Reshaping a nanobody against the protein component of ribonuclease P

The starting design was a 116-residue nanobody, modeled against a helix and a neighboring strand of the ribonuclease P protein component from Hydrogenimonas.

Target sequence: MHFESLKRTADFNRVYKSNKRWHDKAFVLFAVPSKKGYGVGFVASKKIGNAVKRARAKRRLRALFLKMAPTLKKGEYVLVAKPPVLELPFSELEKAFNRAIKRLDIGQ

Starting nanobody: QLQLVESGGGLVQAGGSLRLSCTASGSVNAMGWFRQGPGKEREFVAVIEVDDGTTYYVDSVKGRFTISRDNAKNTLYLQMNSLKSEDTAVYYCAAIANGAFGRIYWGKGTRVTVSS

In silico complex, binder last:
Amino acid sequence: MHFESLKRTADFNRVYKSNKRWHDKAFVLFAVPSKKGYGVGFVASKKIGNAVKRARAKRRLRALFLKMAPTLKKGEYVLVAKPPVLELPFSELEKAFNRAIKRLDIGQ
Amino acid sequence: QLQLVESGGGLVQAGGSLRLSCTASGSVNAMGWFRQGPGKEREFVAVIEVDDGTTYYVDSVKGRFTISRDNAKNTLYLQMNSLKSEDTAVYYCAAIANGAFGRIYWGKGTRVTVSS
């Protein structure tokens, strides 16, 4: 166990404990308000597929998050991939994220 | 910790071109360009994934702007062609730092003014 590993676990645990969570078919979004700016983690489990598929899922969610970041309140976020994230058109991922923003009241 | 330094802004006539640059001081997973026009909120322009070069653009700039990256120089570019007065804005570089839980960093911005 090393200092860097412990910090990352604590960051994810802090966000997972949040009451602000939204389940979409393409991902699950967790959010925790923070005045320190924007932090984000991306998770793709073996349920997504092999390492190539997991990397692709994370890349798609990362691009999506960065695109939407100006519309978000400051906070810490975790996006957990679900299998449909691999194949849905990016425009559908954008619509899904916008629904999450409204439902969780995390827009600015 | 991670620093983003933009350059390349300036005054240009409508129909003209500019190329913006942004150098990152450390390892990043994704980089993008955003802009804030007078009296407007900051908006997305384009993003590029570092690993495979996949890009996404806002519709209003498709066909006119090209985002690219020089991995060896850790530098992001935005080639802006066929500029319009509506493109007048402060352009910001943004990045997600490399790591499992990454912070988002923003540059200070570079001003682009498109005159008619």
């Amino acid at each position: 166990m090393h200092f860097e590993s412990l910090k990352r676990t604590a960051d994810f645990n802090r966000v997972y404990k949040s009451n602000k969570r939204w389940h979409d078919k393409a991902f699950v979004l967790f959010a925790v308000p923070s005045k320190k700016g924007y932090g984000v983690g991306f998770v793709a489990s073996k349920k997504i597929g092999n390492a190539v598929k997991r990397a692709r899922a994370k890349r798609r969610l990362r691009a999506l998050f960065l695109k939407m970041a100006p519309t978000l309140k400051k906070g810490e976020y975790v996006l957990v991939a679900k299998p449909p994230v691999l194949e849905l058109p990016f425009s559908e991922l954008e619509k899904a994220f916008n629904r999450a923003i409204k439902r969780l009241d995390i827009g600015q | 910790q991670l620093q983003l330094v933009e350059s390349g802004g300036g005054l240009v006539q409508a129909g003209g071109s500019l190329r913006l640059s942004c150098t990152a001081s450390g390892s990043v997973n994704a980089m993008g360009w955003f802009r804030q026009g007078p009296g407007k909120e900051r908006e997305f322009v384009a993003v590029i994934e570092v690993d495979d070069g996949t890009t996404y653009y806002v519709d209003s700039v498709k066909g006119r702007f090209t985002i690219s990256r020089d991995n060896a120089k850790n530098t992001l570019y935005l080639q802006m062609n066929s500029l319009k007065s509506e493109d007048t804005a402060v352009y910001y570089c943004a990045a997600i730092a490399n790591g499992a839980f990454g912070r988002i960093y923003w540059g200070k911005g570079t001003r682009v003014t498109v005159s008619s």

All structures and binding effects here were computed, and none was tested by experiment. Numbering runs sequentially along each chain, without an antibody scheme.

Along the helix, binder Glu49 and Asp52 formed salt bridges with target Arg62 and Arg59, respectively, while binder Phe34, Val47 and Ile96 gathered around target Leu66. Along the strand, binder Gly102 and Ile104 made backbone hydrogen bonds with target Val40 and Tyr38. Each step added substitutions to the working design, the best found so far.

Step 1 introduced G32R and D51E, and the predicted verdict for binding was severe impairment. Binder Gly32 had grazed target Leu66, and binder Asp51 target Arg59 and Arg62. The variant had no reliable pose, perhaps because arginine could not fit where glycine had sat.

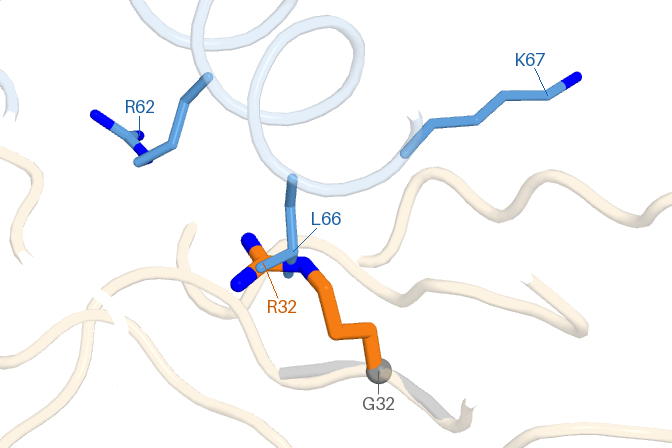
G32R is overlaid on the earlier pose, with the old residue gray, the new orange, and target Arg62, Leu66 and Lys67 blue. These views use one predicted model apiece and draw its polar contacts as dashes; only those that persist from model to model count as bonds in the text.

In step 2, A30F with E49L greatly weakened predicted binding. Binder Ala30 had rested against target Arg62, and binder Glu49 had both paired with that arginine and hydrogen-bonded to the backbone of target Ala63. No convincing complex emerged. Leucine's side chain can make neither bond, though phenylalanine's bulk may also have mattered.

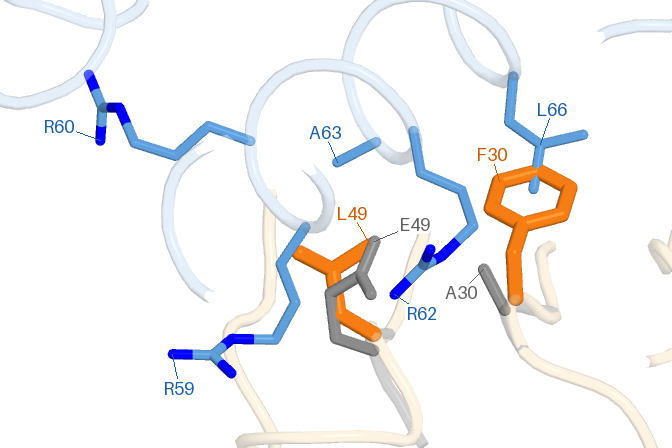
E49L and A30F are overlaid on the earlier pose beside target Arg59, Arg62 and Ala63.

The G32N, V47P form in step 3 was predicted to perform far worse than the working design. Both original residues had adjoined target Leu66, and the variant could not be placed reliably. Proline may have distorted the nanobody's strand, or asparagine crowded a nonpolar patch.

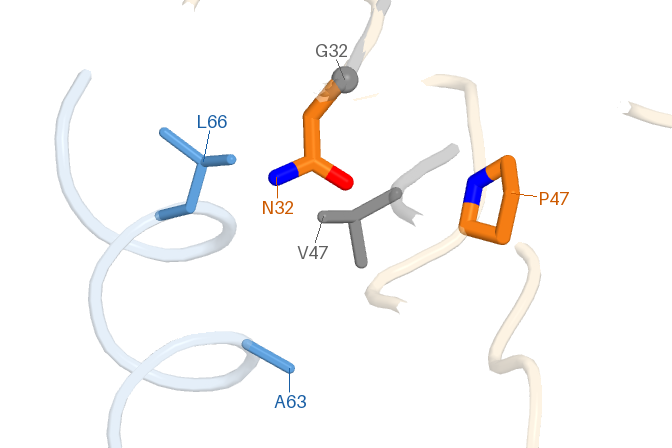
V47P and G32N are overlaid on the earlier pose near target Ala63 and Leu66.

Following A30Q and E49W in step 4, computed affinity fell sharply. The old contacts with target Arg59, Arg62 and Ala63 gave way to an uncertain pose. As in step 2, position 30 grew while position 49 lost its charge, leaving either a possible cause.

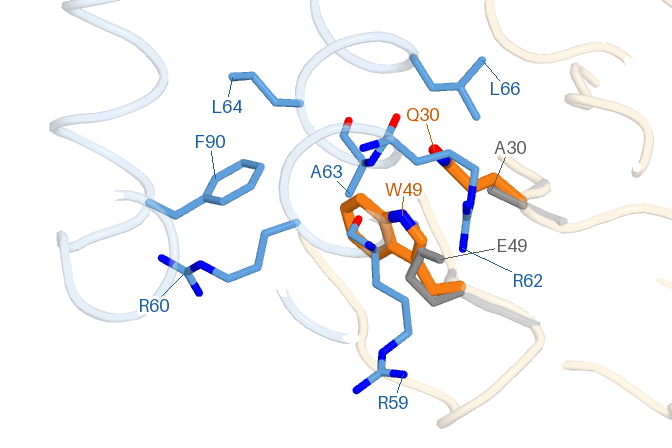
E49W and A30Q are overlaid on the earlier pose near target Arg59, Arg62 and Phe90.

After A30V and I104L in step 5, the binder was expected to hold on much more tightly than the working design. Binder Val30 kept alanine's contact with target Arg62 and also reached target Leu66, plausibly filling a small gap. Binder Leu104 retained the backbone bond and packing with target Tyr38 but left target Phe65. Around target Arg62, binder Glu49 gained packing, binder Asp51 gained a salt bridge, and binder Ile96 lost contact. Both substitutions were carried forward, their separate contributions unknown.

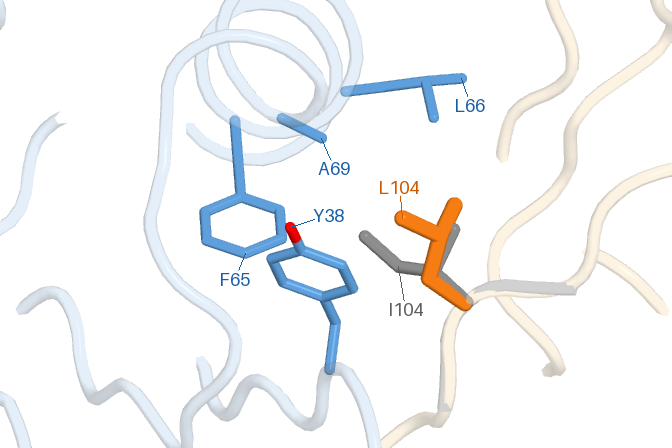
I104L is shown with target Tyr38, Phe65, Leu66 and Ala69.

With G32Y and Y56L in step 6, the modeled verdict was a large loss of binding. Binder Tyr56 had lain against target Ala63 and Phe90, and the variant found no dependable pose. Losing that ring, or forcing one in at position 32 beside target Leu66, could have been responsible.

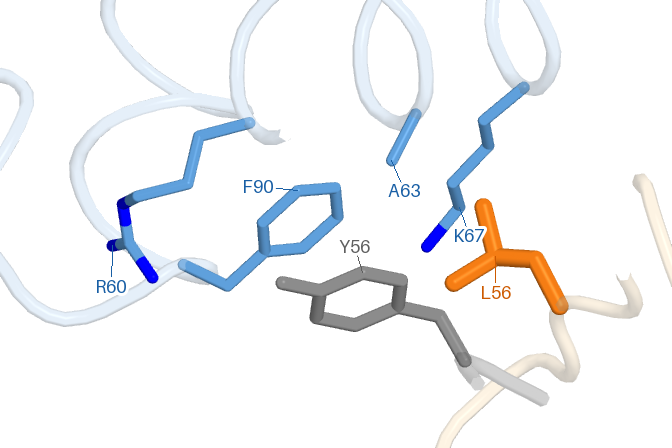
Y56L is shown with target Arg60, Ala63, Lys67 and Phe90.

In step 7, N29F and A97P greatly weakened computed binding. Binder Phe29 met target Arg62 as asparagine had, but that arginine lost its packing with binder Glu49 and its bridge to binder Asp51. Position 97 made no consistent contact before or after, so any effect of proline was probably through loop shape.

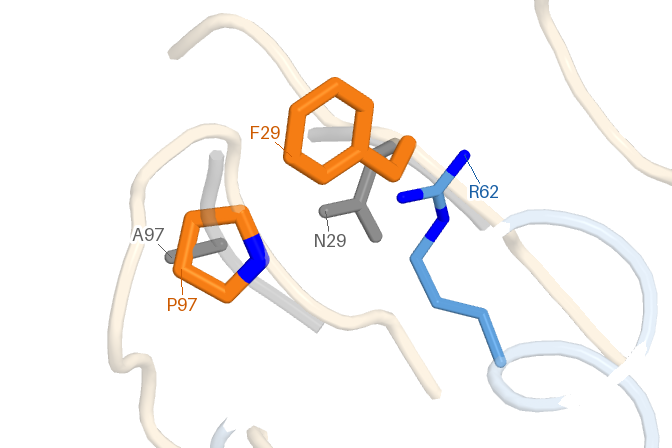
N29F and A97P are shown with target Arg62.

The F101V, G102S form in step 8 performed far worse than the working design in the prediction. Binder Phe101 had nestled among target Asp11, Phe12, Val15, Gly39, Val40, Gly41 and Glu76. Valine kept Phe12 and Val40 but turned to target Ser5 and Leu6. Binder Ser102 preserved the backbone bond to target Val40, while binder Leu104 lost its bond to target Tyr38, suggesting that the loop had shifted without its aromatic anchor.

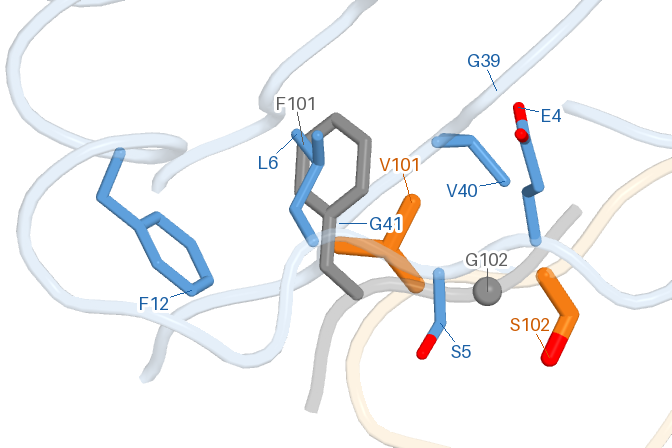
F101V and G102S are shown with target Ser5, Leu6, Phe12 and Val40.

Predicted affinity decreased following V30A and E49D in step 9. Binder Ala30 no longer packed against target Leu66. Binder Asp49 kept the salt bridge to target Arg62 but lost the packing there and the hydrogen bond to target Ala63. Reach, as well as charge, seemed to matter.

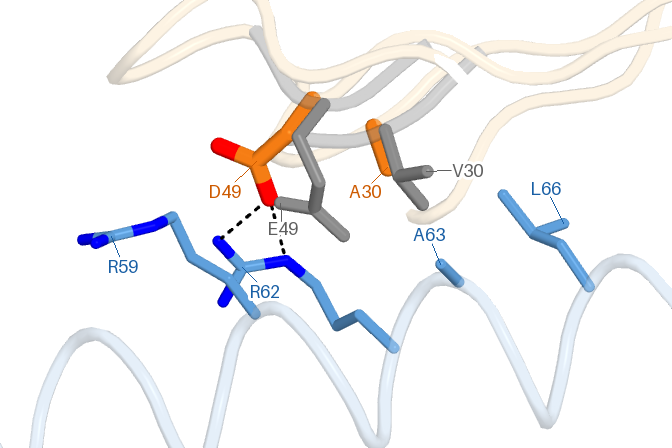
E49D and V30A are shown with target Arg59, Arg62, Ala63 and Leu66.

After E49Y and F101G in step 10, the binder was expected to grip far more loosely than the working design. The pair removed both an acid facing target Arg62 and the ring against target Phe12. Disturbing both regions at once may explain why no trustworthy pose remained.

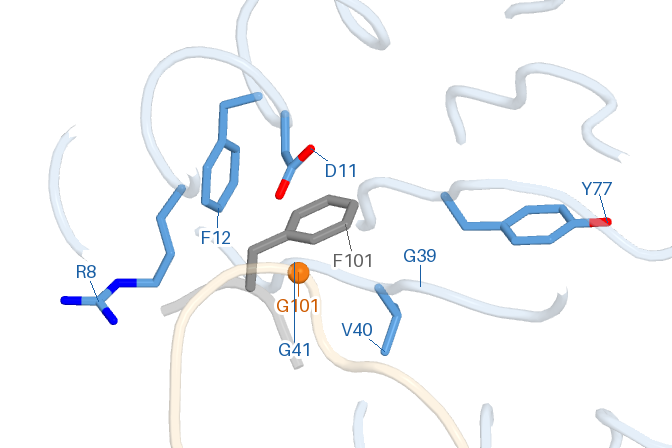
F101G is overlaid on the earlier pose near target Asp11, Phe12 and Val40.

For D51Q and A100M in step 11, the predicted verdict was essentially no change. Binder Gln51 stayed against target Arg59 but gave up the bridge to target Arg62. Binder Met100 settled against target Phe12, which alanine had only brushed, and binder Phe101 gained a backbone hydrogen bond to target Arg8. Gains and losses may have canceled, and neither substitution was kept.

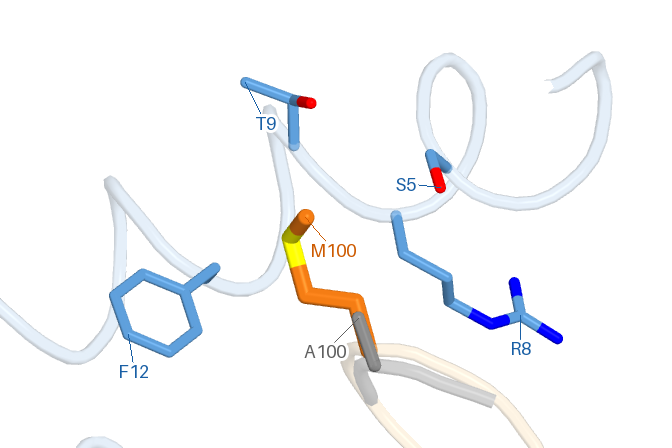
A100M is shown with target Ser5, Arg8, Thr9 and Phe12.

In step 12, F101Q with G102Y sharply weakened modeled binding. Both positions had met the target strand at Val40, and the variant's placement was uncertain. Polar glutamine may have been a poor stand-in for the ring, or tyrosine too large beside the strand.

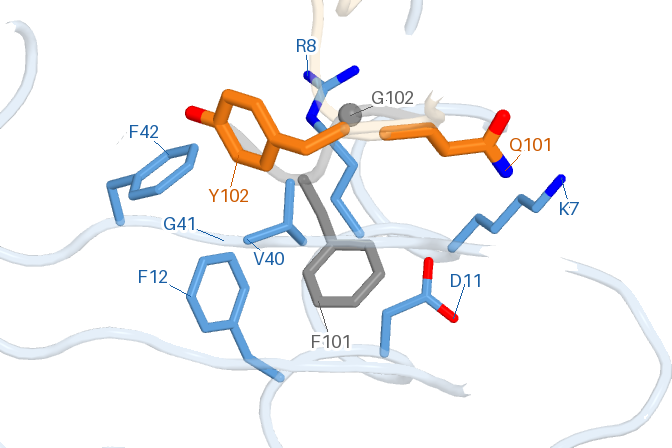
F101Q and G102Y are overlaid on the earlier pose near target Phe12, Val40 and Phe42.

The V30F, Y56F form in step 13 was predicted to fare much worse than the working design. No reliable pose replaced the contacts of binder Val30 with target Arg62 and Leu66, or of binder Tyr56 with target Ala63 and Phe90. Position 56 lost only a hydroxyl, so crowding at 30 seemed the likelier cause.

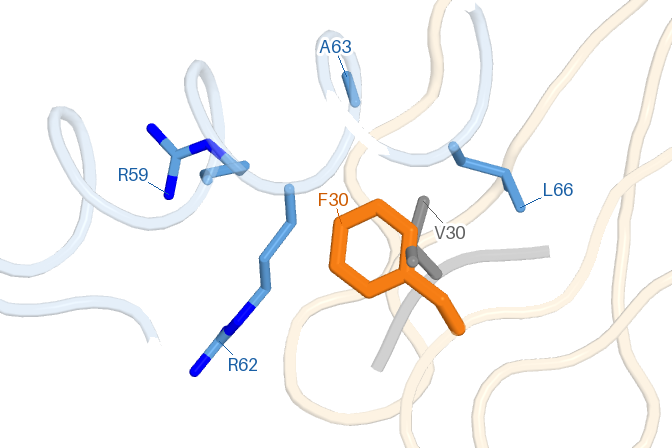
V30F is shown with target Arg59, Arg62, Ala63 and Leu66.

Computed affinity dropped steeply following F101R and L104F in step 14. The original residues had lain against target Phe12 and Tyr38, respectively, and the new arrangement was unresolved. Arginine may have been ill suited to a largely nonpolar site, although the larger residue at 104 could have contributed.

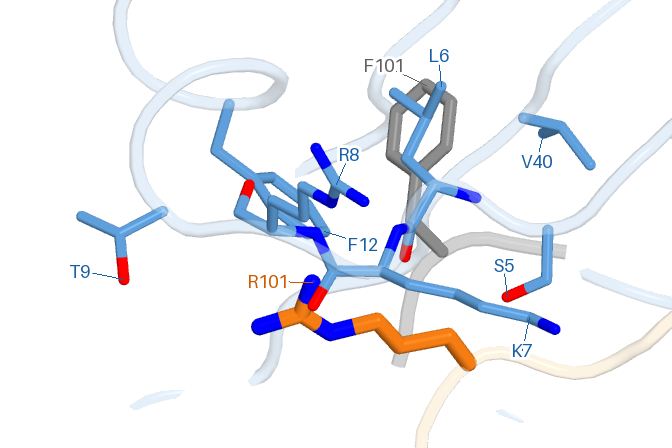
F101R is shown with target Arg8, Phe12 and Val40.

After N29D and D52E in step 15, the binder was predicted to hold on much more loosely than the working design. Binder Asp29 added a salt bridge to target Arg62, but binder Asp51 lost its own, and binder Glu49 lost its packing there and its bond to target Ala63. Binder Glu52 touched target Arg59 without aspartate's bridge. The new acids apparently disrupted the existing network.

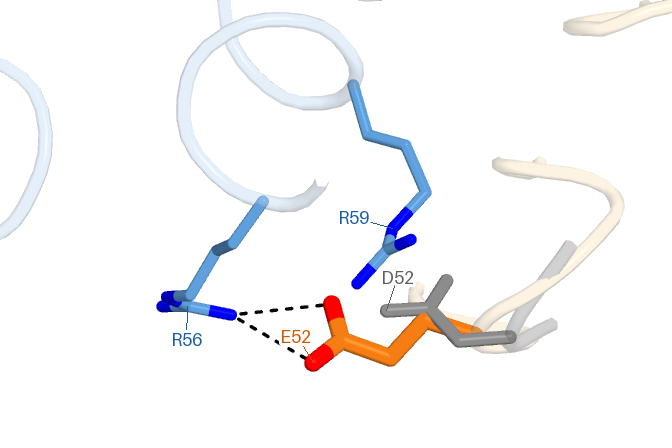
D52E is shown with target Arg56 and Arg59.

When step 16 introduced E49D and F101T, the computed verdict was severe impairment. No convincing pose formed. The shorter acid had already missed target Ala63 in step 9, and threonine probably could not cover the target surface around Phe12 and Val40 as phenylalanine had.

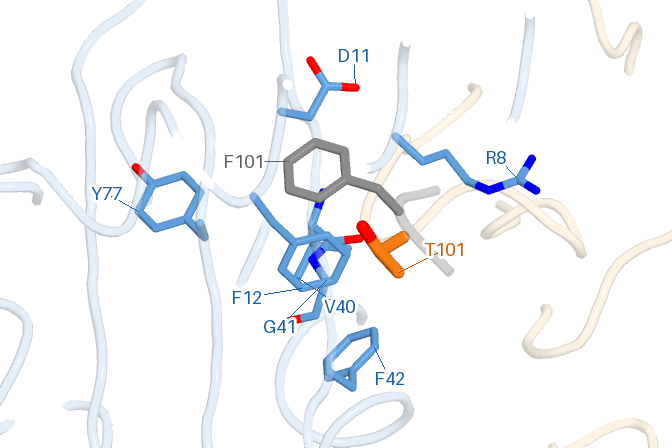
F101T is overlaid on the earlier pose near target Asp11, Phe12 and Val40.

In step 17, I96L with G102S strengthened predicted binding. Binder Leu96 kept isoleucine's contact with target Val40 and traded target Leu66 for Phe42 and Phe65, perhaps because its different branching suited that aromatic patch. Binder Ser102 retained glycine's backbone bond to target Val40. Both joined the working design. Neither could be credited alone, but serine's presence here pointed to F101V as the likelier problem in step 8.

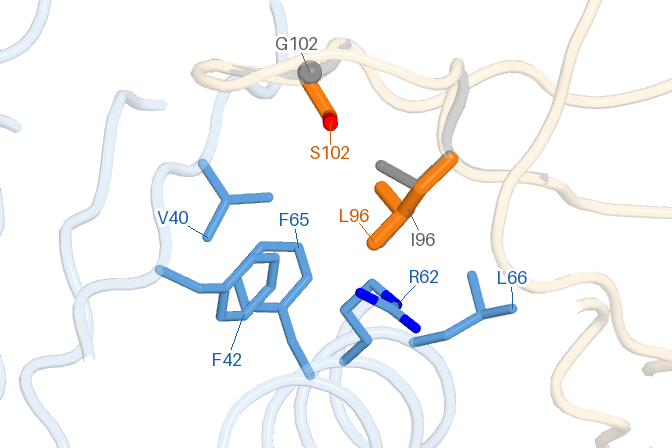
I96L and G102S are shown with target Val40, Phe42, Phe65 and Leu66.

Modeled affinity declined following N29Y and V30A in step 18. Binder Tyr29 touched target Arg62 as asparagine had, while binder Ala30 left it and merely grazed target Leu66. Binder Phe34, Leu96 and Trp106 lost contact with target Lys67, Val40 and Pro70, respectively. As in step 9, trimming valine may have loosened the packing, though it again changed alongside a partner.

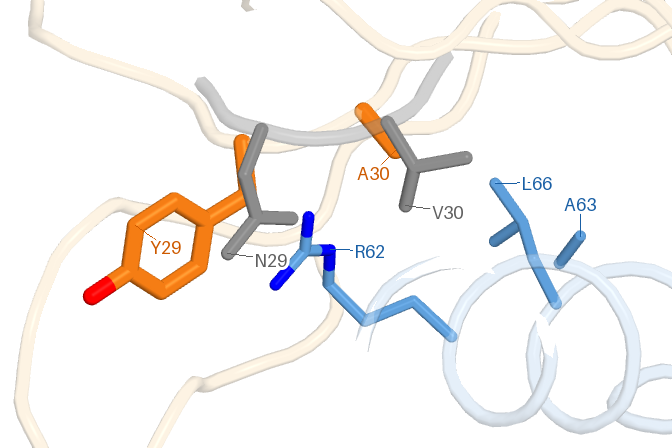
V30A and N29Y are shown with target Arg62, Ala63 and Leu66.

The best design overall came from step 17. It carried A30V, I96L, G102S and I104L, had a confidently modeled interface, and was predicted to bind far better than the start.

Final nanobody: QLQLVESGGGLVQAGGSLRLSCTASGSVNVMGWFRQGPGKEREFVAVIEVDDGTTYYVDSVKGRFTISRDNAKNTLYLQMNSLKSEDTAVYYCAALANGAFSRLYWGKGTRVTVSS

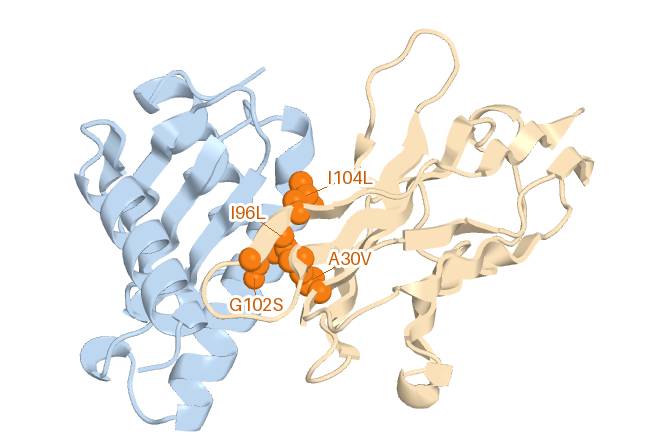
The whole final complex shows the target pale blue, the binder pale orange, and side chains differing from the start as orange spheres.

Because substitutions came in pairs, the preferences of single positions remained inferences. Facing target Arg59 and Arg62, the predictions favored acids of suitable length, especially binder Glu49 and Asp52, with Asp51 apparently more dispensable. They favored moderate aliphatic side chains nearby: binder Val30 against target Leu66, and binder Leu96 against target Phe42 and Phe65. Along the target strand, they favored an aromatic anchor at binder position 101, a small residue at 102 and leucine at 104, preserving the backbone bonds to target Val40 and Tyr38. They disfavored variants that replaced binder Phe101, Glu49, Tyr56 or Asn29, enlarged Gly32, put a bulky residue at 30, or introduced proline at 47 or 97.